The target is a DUF1579 domain-containing protein from Rhodobacterales.

Target sequence: MSGSTPEGLEIFVGTWTTTGLIFGRAEDTPTHFTATDTYEMMPGGKVMLHRSEGTRNGTETSSVEVIRDSGDGFECDTYDRDGATSHSCAKLDGHDWHIDGQGMRFRGKFDAGFETLSGQWYRDTDDKPDQLWMQVTLARQEA

Starting binder sequence: GLSAEELTELIEIYEAVLNQHIADLEEHLAKYERLKAAGEGDSEAMRDTKLDIRLDRNAIERFREYIADAKRRLEAVLAAQ

This is the structural model for those sequences.
Amino acid sequence: MSGSTPEGLEIFVGTWTTTGLIFGRAEDTPTHFTATDTYEMMPGGKVMLHRSEGTRNGTETSSVEVIRDSGDGFECDTYDRDGATSHSCAKLDGHDWHIDGQGMRFRGKFDAGFETLSGQWYRDTDDKPDQLWMQVTLARQEA
Amino acid sequence: GLSAEELTELIEIYEAVLNQHIADLEEHLAKYERLKAAGEGDSEAMRDTKLDIRLDRNAIERFREYIADAKRRLEAVLAAQ
């Protein structure tokens, strides 16, 4: 049944080109990064697998994230290329995609057609809480 | 350094993001007032809204700083031509 409006995690399914800015001091030009983000649903529709591969500051980055429906939101577990792990909780409210965990926060919004997701990551620093760390935009690769 | 064209494009990108943050702040301030009027001053929704307002303001401050710097760089490049 093509043409249905996406609901829940299905809106992520597919491959996205990600671009972004990493912020440092105000006098420094932000660092540009790119990535490819791929989401696929496991059979049953309750678990989504998210792979991210890209570059940051000239260094390759990669991670795998498992996103599962937990009733009132989503539980997200991420594993990076060094084996480091993190856990966060996420909520999808209409076009808003919010992630919170481990001293970091993401606030993002899909456009009307669910063709782009734009948002920001924030983190606490020693001096100030909730400092803007990254600006990202994911653009869906052709259908 | 960046060319005048590159700085102009960067400024346009920064201004678009800044304007989105300003719109988000306006939305969150309105939500704050609705929750207050509904007697939800101590609710989880109010705590989340206050956090969103703080995040919006921090982002606005940062993008205003980057825009001001980019405009200063552009002025210098144009003056050197």

Every structure and every change in binding here is computed, not measured.

## Candidate 1

Problem: The binder's Tyr14 rests on target Leu21 and Pro30, Leu51 on target Arg105, and Tyr66 on target Phe23, Ala26 and Pro30. Weaker or stronger: the binder with p.Tyr14Lys/p.Leu51Asn/p.Tyr66Met?

Solution: Weaker, by prediction, with no reliable docking. Lost hydrophobic packing is a plausible cause. The starting design remains the template, the best so far.

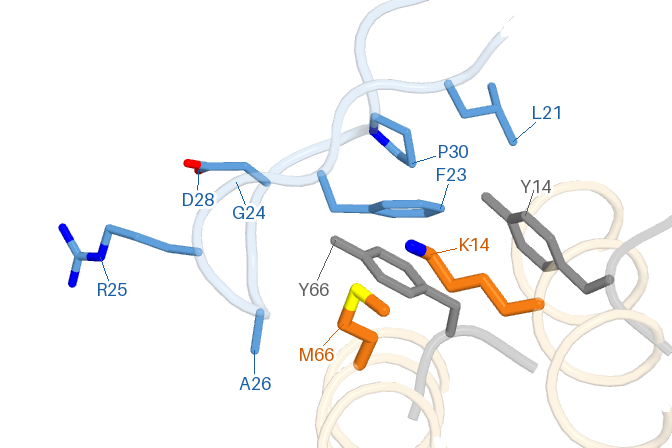
Binder p.Tyr66Met and p.Tyr14Lys near target Leu21, Phe23 and Pro30, with old side chains gray, new ones orange and target residues blue. Dashes in these pictures mark polar contacts in a single prediction; the text counts only contacts that most of the models share.

## Candidate 2

Problem: Binder Asp24 grazes target Lys109, Leu55 lies against target Tyr122 and Asp130, and Asn58 hydrogen-bonds to that aspartate's backbone. True or false: with p.Asp24Glu/p.Leu55Glu/p.Asn58Lys, the binder no longer binds as well as the template.

Solution: True, it is predicted to bind less well, and its placement is uncertain. Glu55 may repel target Asp130.

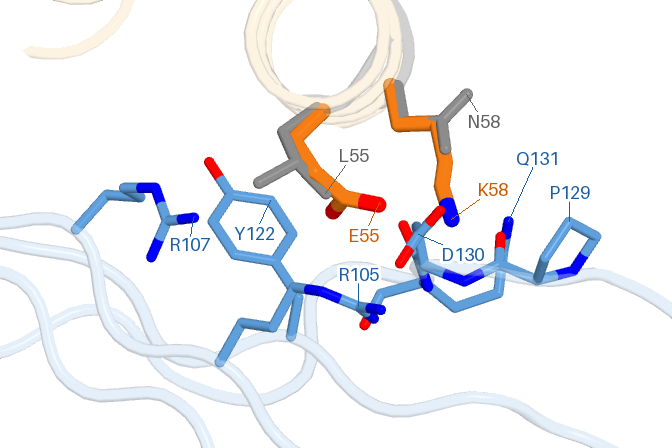
Binder p.Leu55Glu and p.Asn58Lys, overlaid on the template's pose, near target Tyr122 and Asp130.

## Candidate 3

Problem: Binder Leu51 touches target Arg105, Glu65 touches target Ala26, and Arg73 hydrogen-bonds to target Thr29. Does p.Leu51Tyr/p.Glu65Ala/p.Arg73Glu weaken binding?

Solution: Yes, predicted binding is far weaker. No dependable structure emerges to show which substitution is responsible.

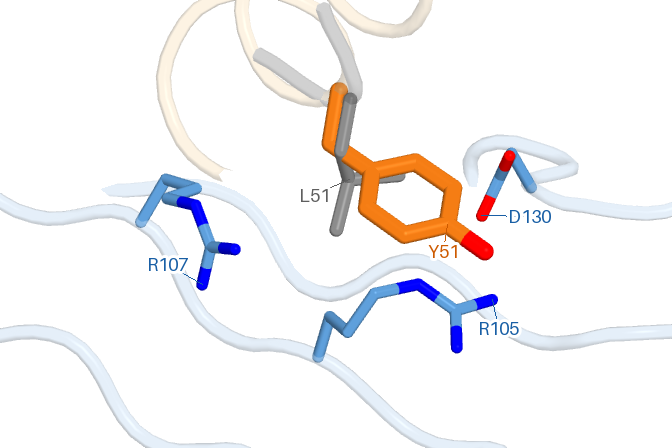
Binder p.Leu51Tyr near target Arg105, Arg107 and Asp130.

## Candidate 4

Problem: Binder Val17 sits against target Gln135. Does p.Val17Ile retain, exceed or fall short of the template's binding?

Solution: It roughly retains it in the model. The larger isoleucine only brushes Gln135, so its extra carbon seems to add nothing. Valine stays.

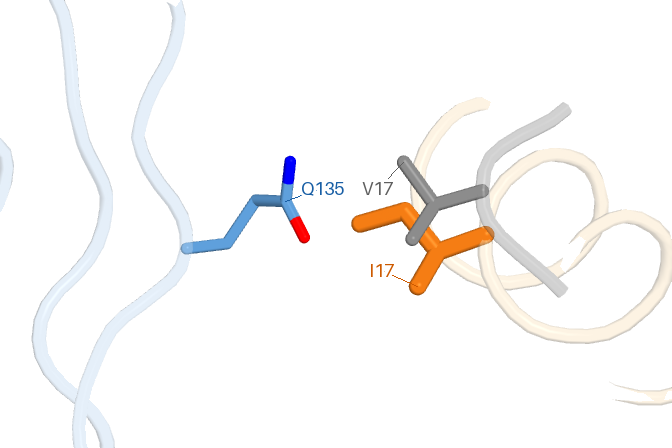
Binder p.Val17Ile beside target Gln135.

## Candidate 5

Problem: Binder Leu51 leans on target Arg105, and Asp52 forms a salt bridge with target Arg107. Weaker or stronger: p.Leu51Ala/p.Asp52Lys?

Solution: Weaker, as computed, with no clear binding mode. Alanine offers less packing surface and lysine probably repels Arg107; either could contribute.

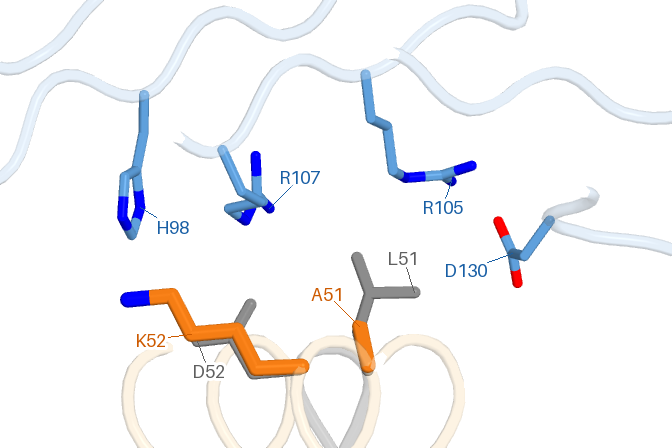
Binder p.Leu51Ala/p.Asp52Lys, overlaid on the template's pose, near target Arg105 and Arg107.

## Candidate 6

Problem: Binder Ile13 makes no lasting contact with the target. True or false: p.Ile13Leu binds less well than the template.

Solution: False; predicted binding is about the same. Leu13 skims target Leu21, and binder His21 gains a hydrogen bond to target Gln120, apparently too little to matter. The template stands.

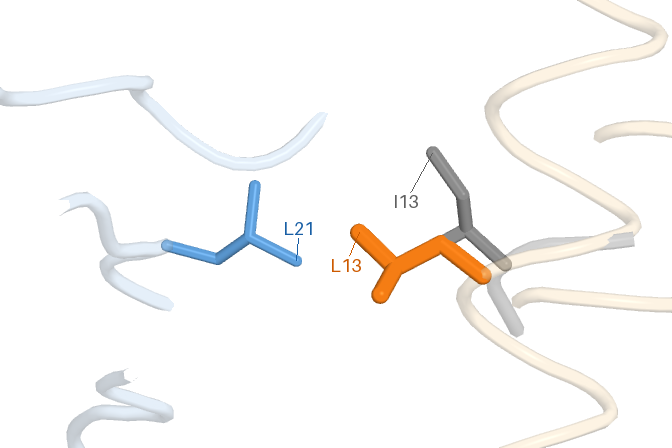
Binder p.Ile13Leu beside target Leu21.

## Candidate 7

Problem: Binder Arg54 forms a salt bridge with target Asp130, while Leu55 contacts target Tyr122 and Asp130. Does p.Arg54His/p.Leu55Lys make a weaker binder?

Solution: Yes, a much weaker one by prediction, without a settled pose. Mostly neutral histidine probably gives up the salt bridge, while lysine puts a charge where leucine packed.

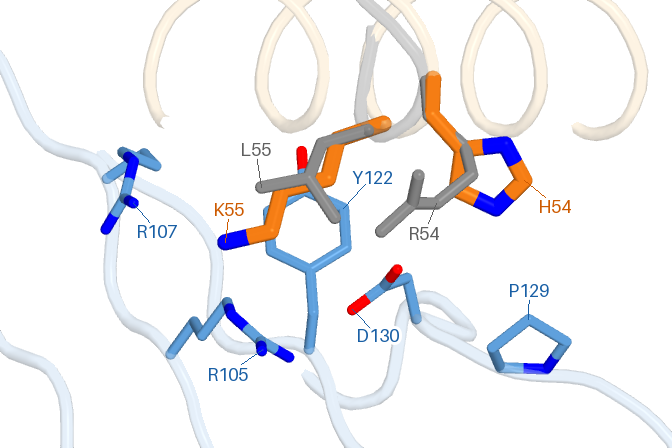
Binder p.Arg54His/p.Leu55Lys, overlaid on the template's pose, near target Tyr122 and Asp130.

## Candidate 8

Problem: Binder Ile13 lacks a steady partner, and Leu51 meets target Arg105. Binder Tyr66 covers target Phe23, Ala26 and Pro30 and hydrogen-bonds to the backbone of target Gly24. Does p.Ile13Arg/p.Leu51Ile/p.Tyr66Phe retain, exceed or fall short of the template's binding?

Solution: It far exceeds it in the prediction and becomes the template. Arg13 has no steady partner either, Ile51 keeps the Arg105 contact, and Phe66 holds Phe23 and Ala26 without the hydrogen bond. Elsewhere, binder Glu44 and Asp48 gain salt bridges to target Lys91, which may outweigh lost contacts with target Thr29 and Pro30. This comparison cannot credit any one substitution.

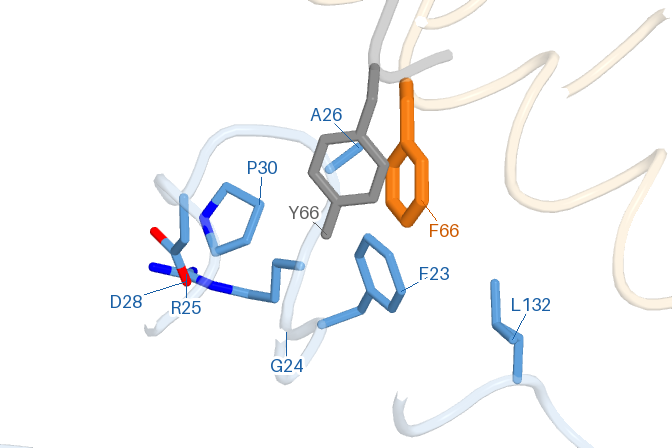
Binder p.Tyr66Phe near target Phe23, Gly24 and Ala26.

## Candidate 9

Problem: Binder Leu55 now nestles among target Arg105, Arg107, Tyr122 and Asp130. Weaker or stronger: p.Leu55Gln?

Solution: Far weaker, the model predicts, with no convincing pose. Glutamine is similar in size but polar, suggesting that the tyrosine ring and the arginines' hydrocarbon stems need a nonpolar partner.

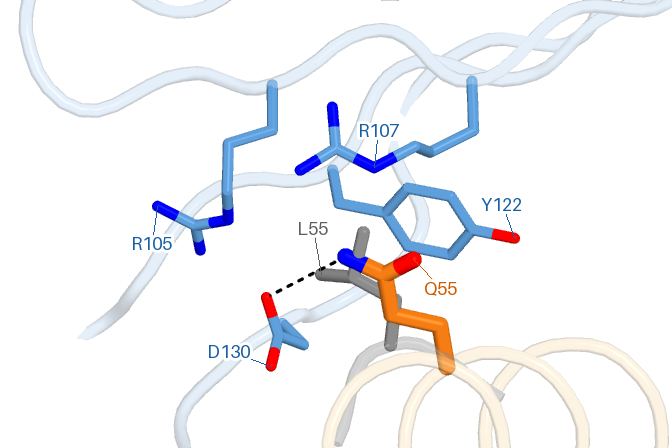
Binder p.Leu55Gln among target Arg105, Arg107, Tyr122 and Asp130.

## Candidate 10

Problem: Binder Arg62 lies on target Leu132 and hydrogen-bonds to the target backbone there and at Gly24. True or false: with p.Arg62Asp, binding drops below the template's.

Solution: False; it is predicted to bind better and becomes the template. Asp62 hardly reaches Leu132, and the binder shifts. Its Leu10 now meets target Leu21 and its Arg13 hydrogen-bonds to target Thr19, although its Asn58 loses bonds to the target backbone. The gain may come from this repositioning.

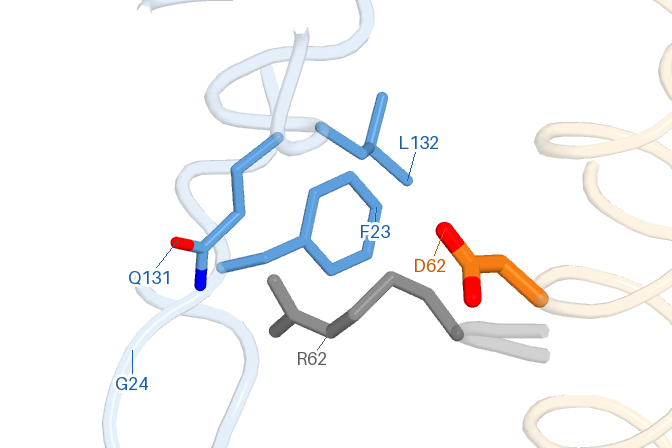
Binder p.Arg62Asp near target Gly24 and Leu132.

## Candidate 11

Problem: Binder Arg13 hydrogen-bonds to target Thr19, Gln135 and Thr137, Ile51 touches target Arg105, and Phe63 rests on target Phe23 and Leu132. Does p.Arg13Ser/p.Ile51Leu/p.Phe63Tyr weaken binding?

Solution: Yes, computed binding is weaker. Leu51 and Tyr63 keep their predecessors' partners, and Tyr63 adds a hydrogen bond to Gln135, but Ser13 only grazes that glutamine. Serine's short reach probably explains part of the loss.

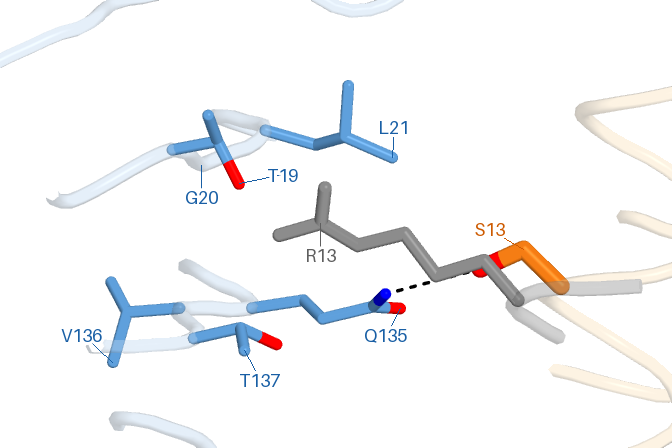
Binder p.Arg13Ser near target Thr19, Gln135 and Thr137.

## Candidate 12

Problem: Binder Ile51 contacts target Arg105, Asp52 pairs with target Arg107, and Phe63 contacts target Phe23 and Leu132. Does p.Ile51Leu/p.Asp52Ala/p.Phe63Trp match, exceed or fall short of the template?

Solution: It falls far short in predicted binding and cannot be placed reliably. The missing salt bridge and tryptophan's bulk are both suspects.

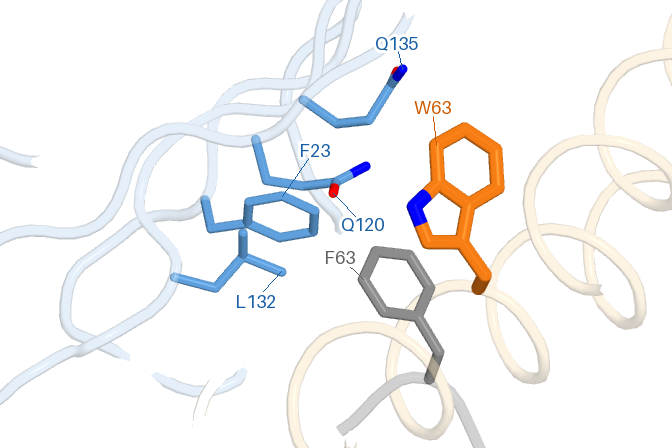
Binder p.Phe63Trp near target Phe23, Leu132 and Gln135.

## Candidate 13

Problem: Binder Ile51 lies along target Arg105. Weaker or stronger: p.Ile51Leu alone?

Solution: Weaker, by prediction. Leucine still meets Arg105, so the local contacts offer little explanation. Farther away, binder Arg13 loses its hydrogen bond to target Thr137, perhaps reflecting a subtly different fit.

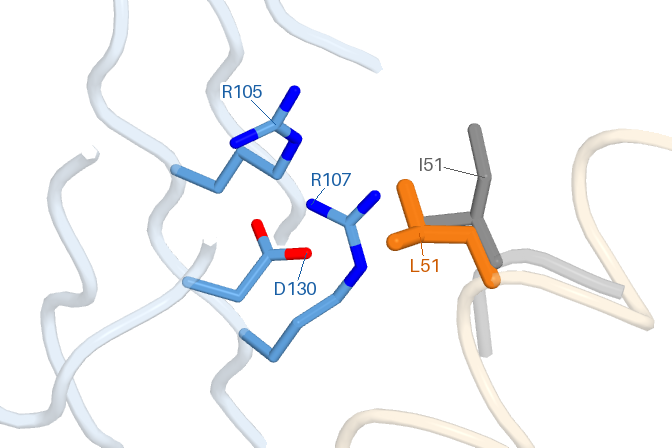
Binder p.Ile51Leu near target Arg105, Arg107 and Asp130.

## Candidate 14

Problem: Binder Asp24 forms a salt bridge with target Lys109 in this template. True or false: p.Asp24Asn binds less well.

Solution: True, predicted binding declines. Asn24 makes only glancing contact with Lys109. Asparagine has nearly the shape of aspartate, so the charge is probably what counts.

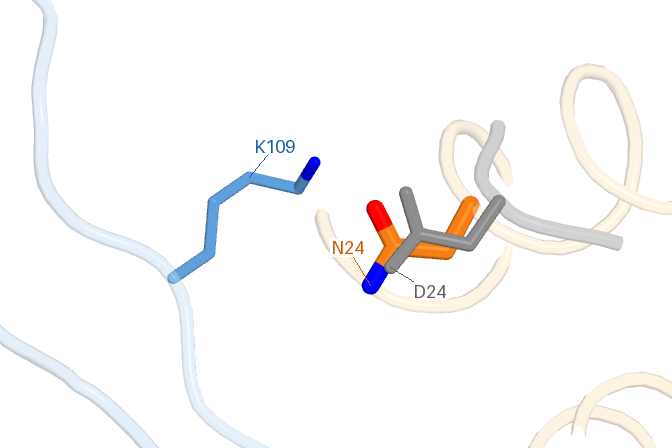
Binder p.Asp24Asn beside target Lys109.

## Candidate 15

Problem: Binder Ile51 touches target Arg105, and Leu55 fits against target Arg107, Tyr122 and Asp130. Does p.Ile51Val/p.Leu55Glu make a weaker binder?

Solution: Yes, far weaker as modelled, with no trustworthy pose. Valine may contribute, but the result fits the other losses with polar or charged residues at binder position 55.

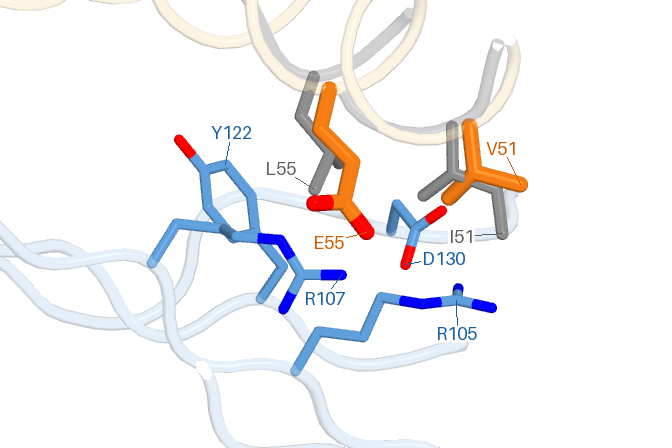
Binder p.Ile51Val/p.Leu55Glu, overlaid on the template's pose, near target Arg105, Tyr122 and Asp130.

## Candidate 16

Problem: Binder His21 hydrogen-bonds to target Gln120, and Ile51 rests on target Arg105. Does p.His21Val/p.Ile51Leu retain, exceed or fall short of the template's binding?

Solution: It is predicted to exceed it and becomes the template. Val21 just brushes Gln120, and Leu51 stays on Arg105. Binder Ala59 now meets target Tyr122, and Asn58 regains its bond to the backbone of target Asp130. Since p.Ile51Leu alone is unfavorable, the gain points to p.His21Val, whose smaller side chain may let the binder settle closer.

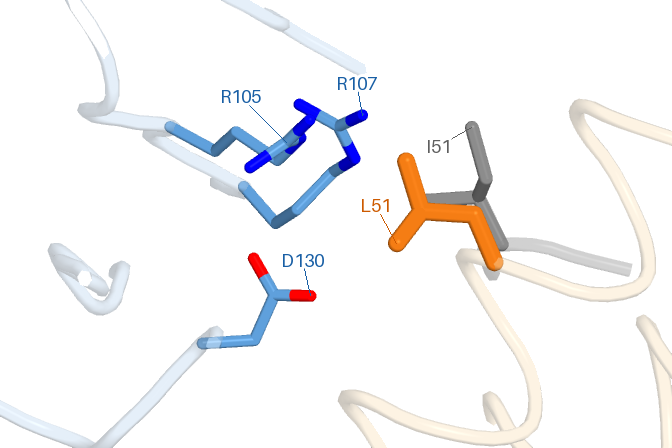
Binder p.Ile51Leu with target Arg105, Arg107 and Asp130.

## Candidate 17

Problem: Binder Arg73 now lies against target Asp28. Weaker or stronger: p.Arg73Leu?

Solution: Neither; expected binding is about the same, and the template stands. Leu73 skims target Thr29, suggesting that the arginine's contact with this loop matters little.

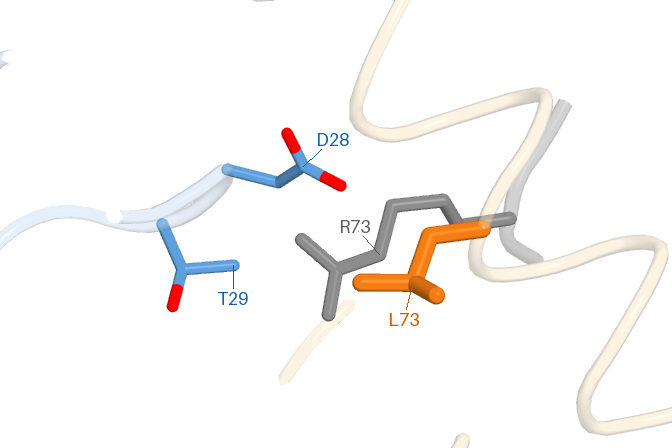
Binder p.Arg73Leu near target Asp28 and Thr29.

## What this target wants

The best design is candidate 16, which carries p.Ile13Arg/p.His21Val/p.Arg62Asp/p.Tyr66Phe relative to the start and is predicted to bind far better.

Final sequence: GLSAEELTELIERYEAVLNQVIADLEEHLAKYERLKAAGEGDSEAMRDTKLDIRLDRNAIEDFREFIADAKRRLEAVLAAQ

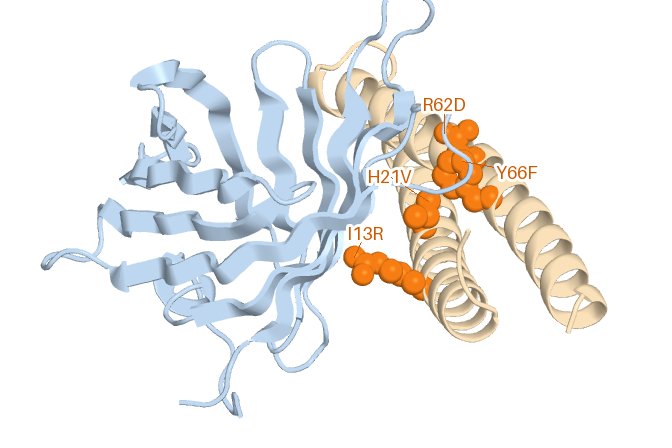
The final complex, with the target pale blue, the binder pale orange and side chains that differ from the start as orange spheres.

The predictions most clearly favor nonpolar leucine at binder position 55, against target Tyr122 and Arg107. Every candidate with a polar or charged residue there fares worse. Binder Phe63 and Phe66 cover another hydrophobic patch, target Phe23 and Leu132, while binder Leu10 and Tyr14 cover target Leu21.

Around that packing, the models favor complementary charges: binder Asp24 with target Lys109, Asp52 with target Arg107, and Arg54 with target Asp130, though only the first is tested alone. A long hydrogen-bond donor at binder position 13 appears useful for reaching target Thr19 and Gln135.

A hydrogen bond is not always worth keeping: the predictions prefer Val21 and Asp62 in the binder to the larger, hydrogen-bonded residues they replace. Binder position 51 accepts leucine or isoleucine, with isoleucine ahead in the direct comparison. The changes to avoid, on these predictions, are making position 55 polar and neutralizing or reversing the salt bridges.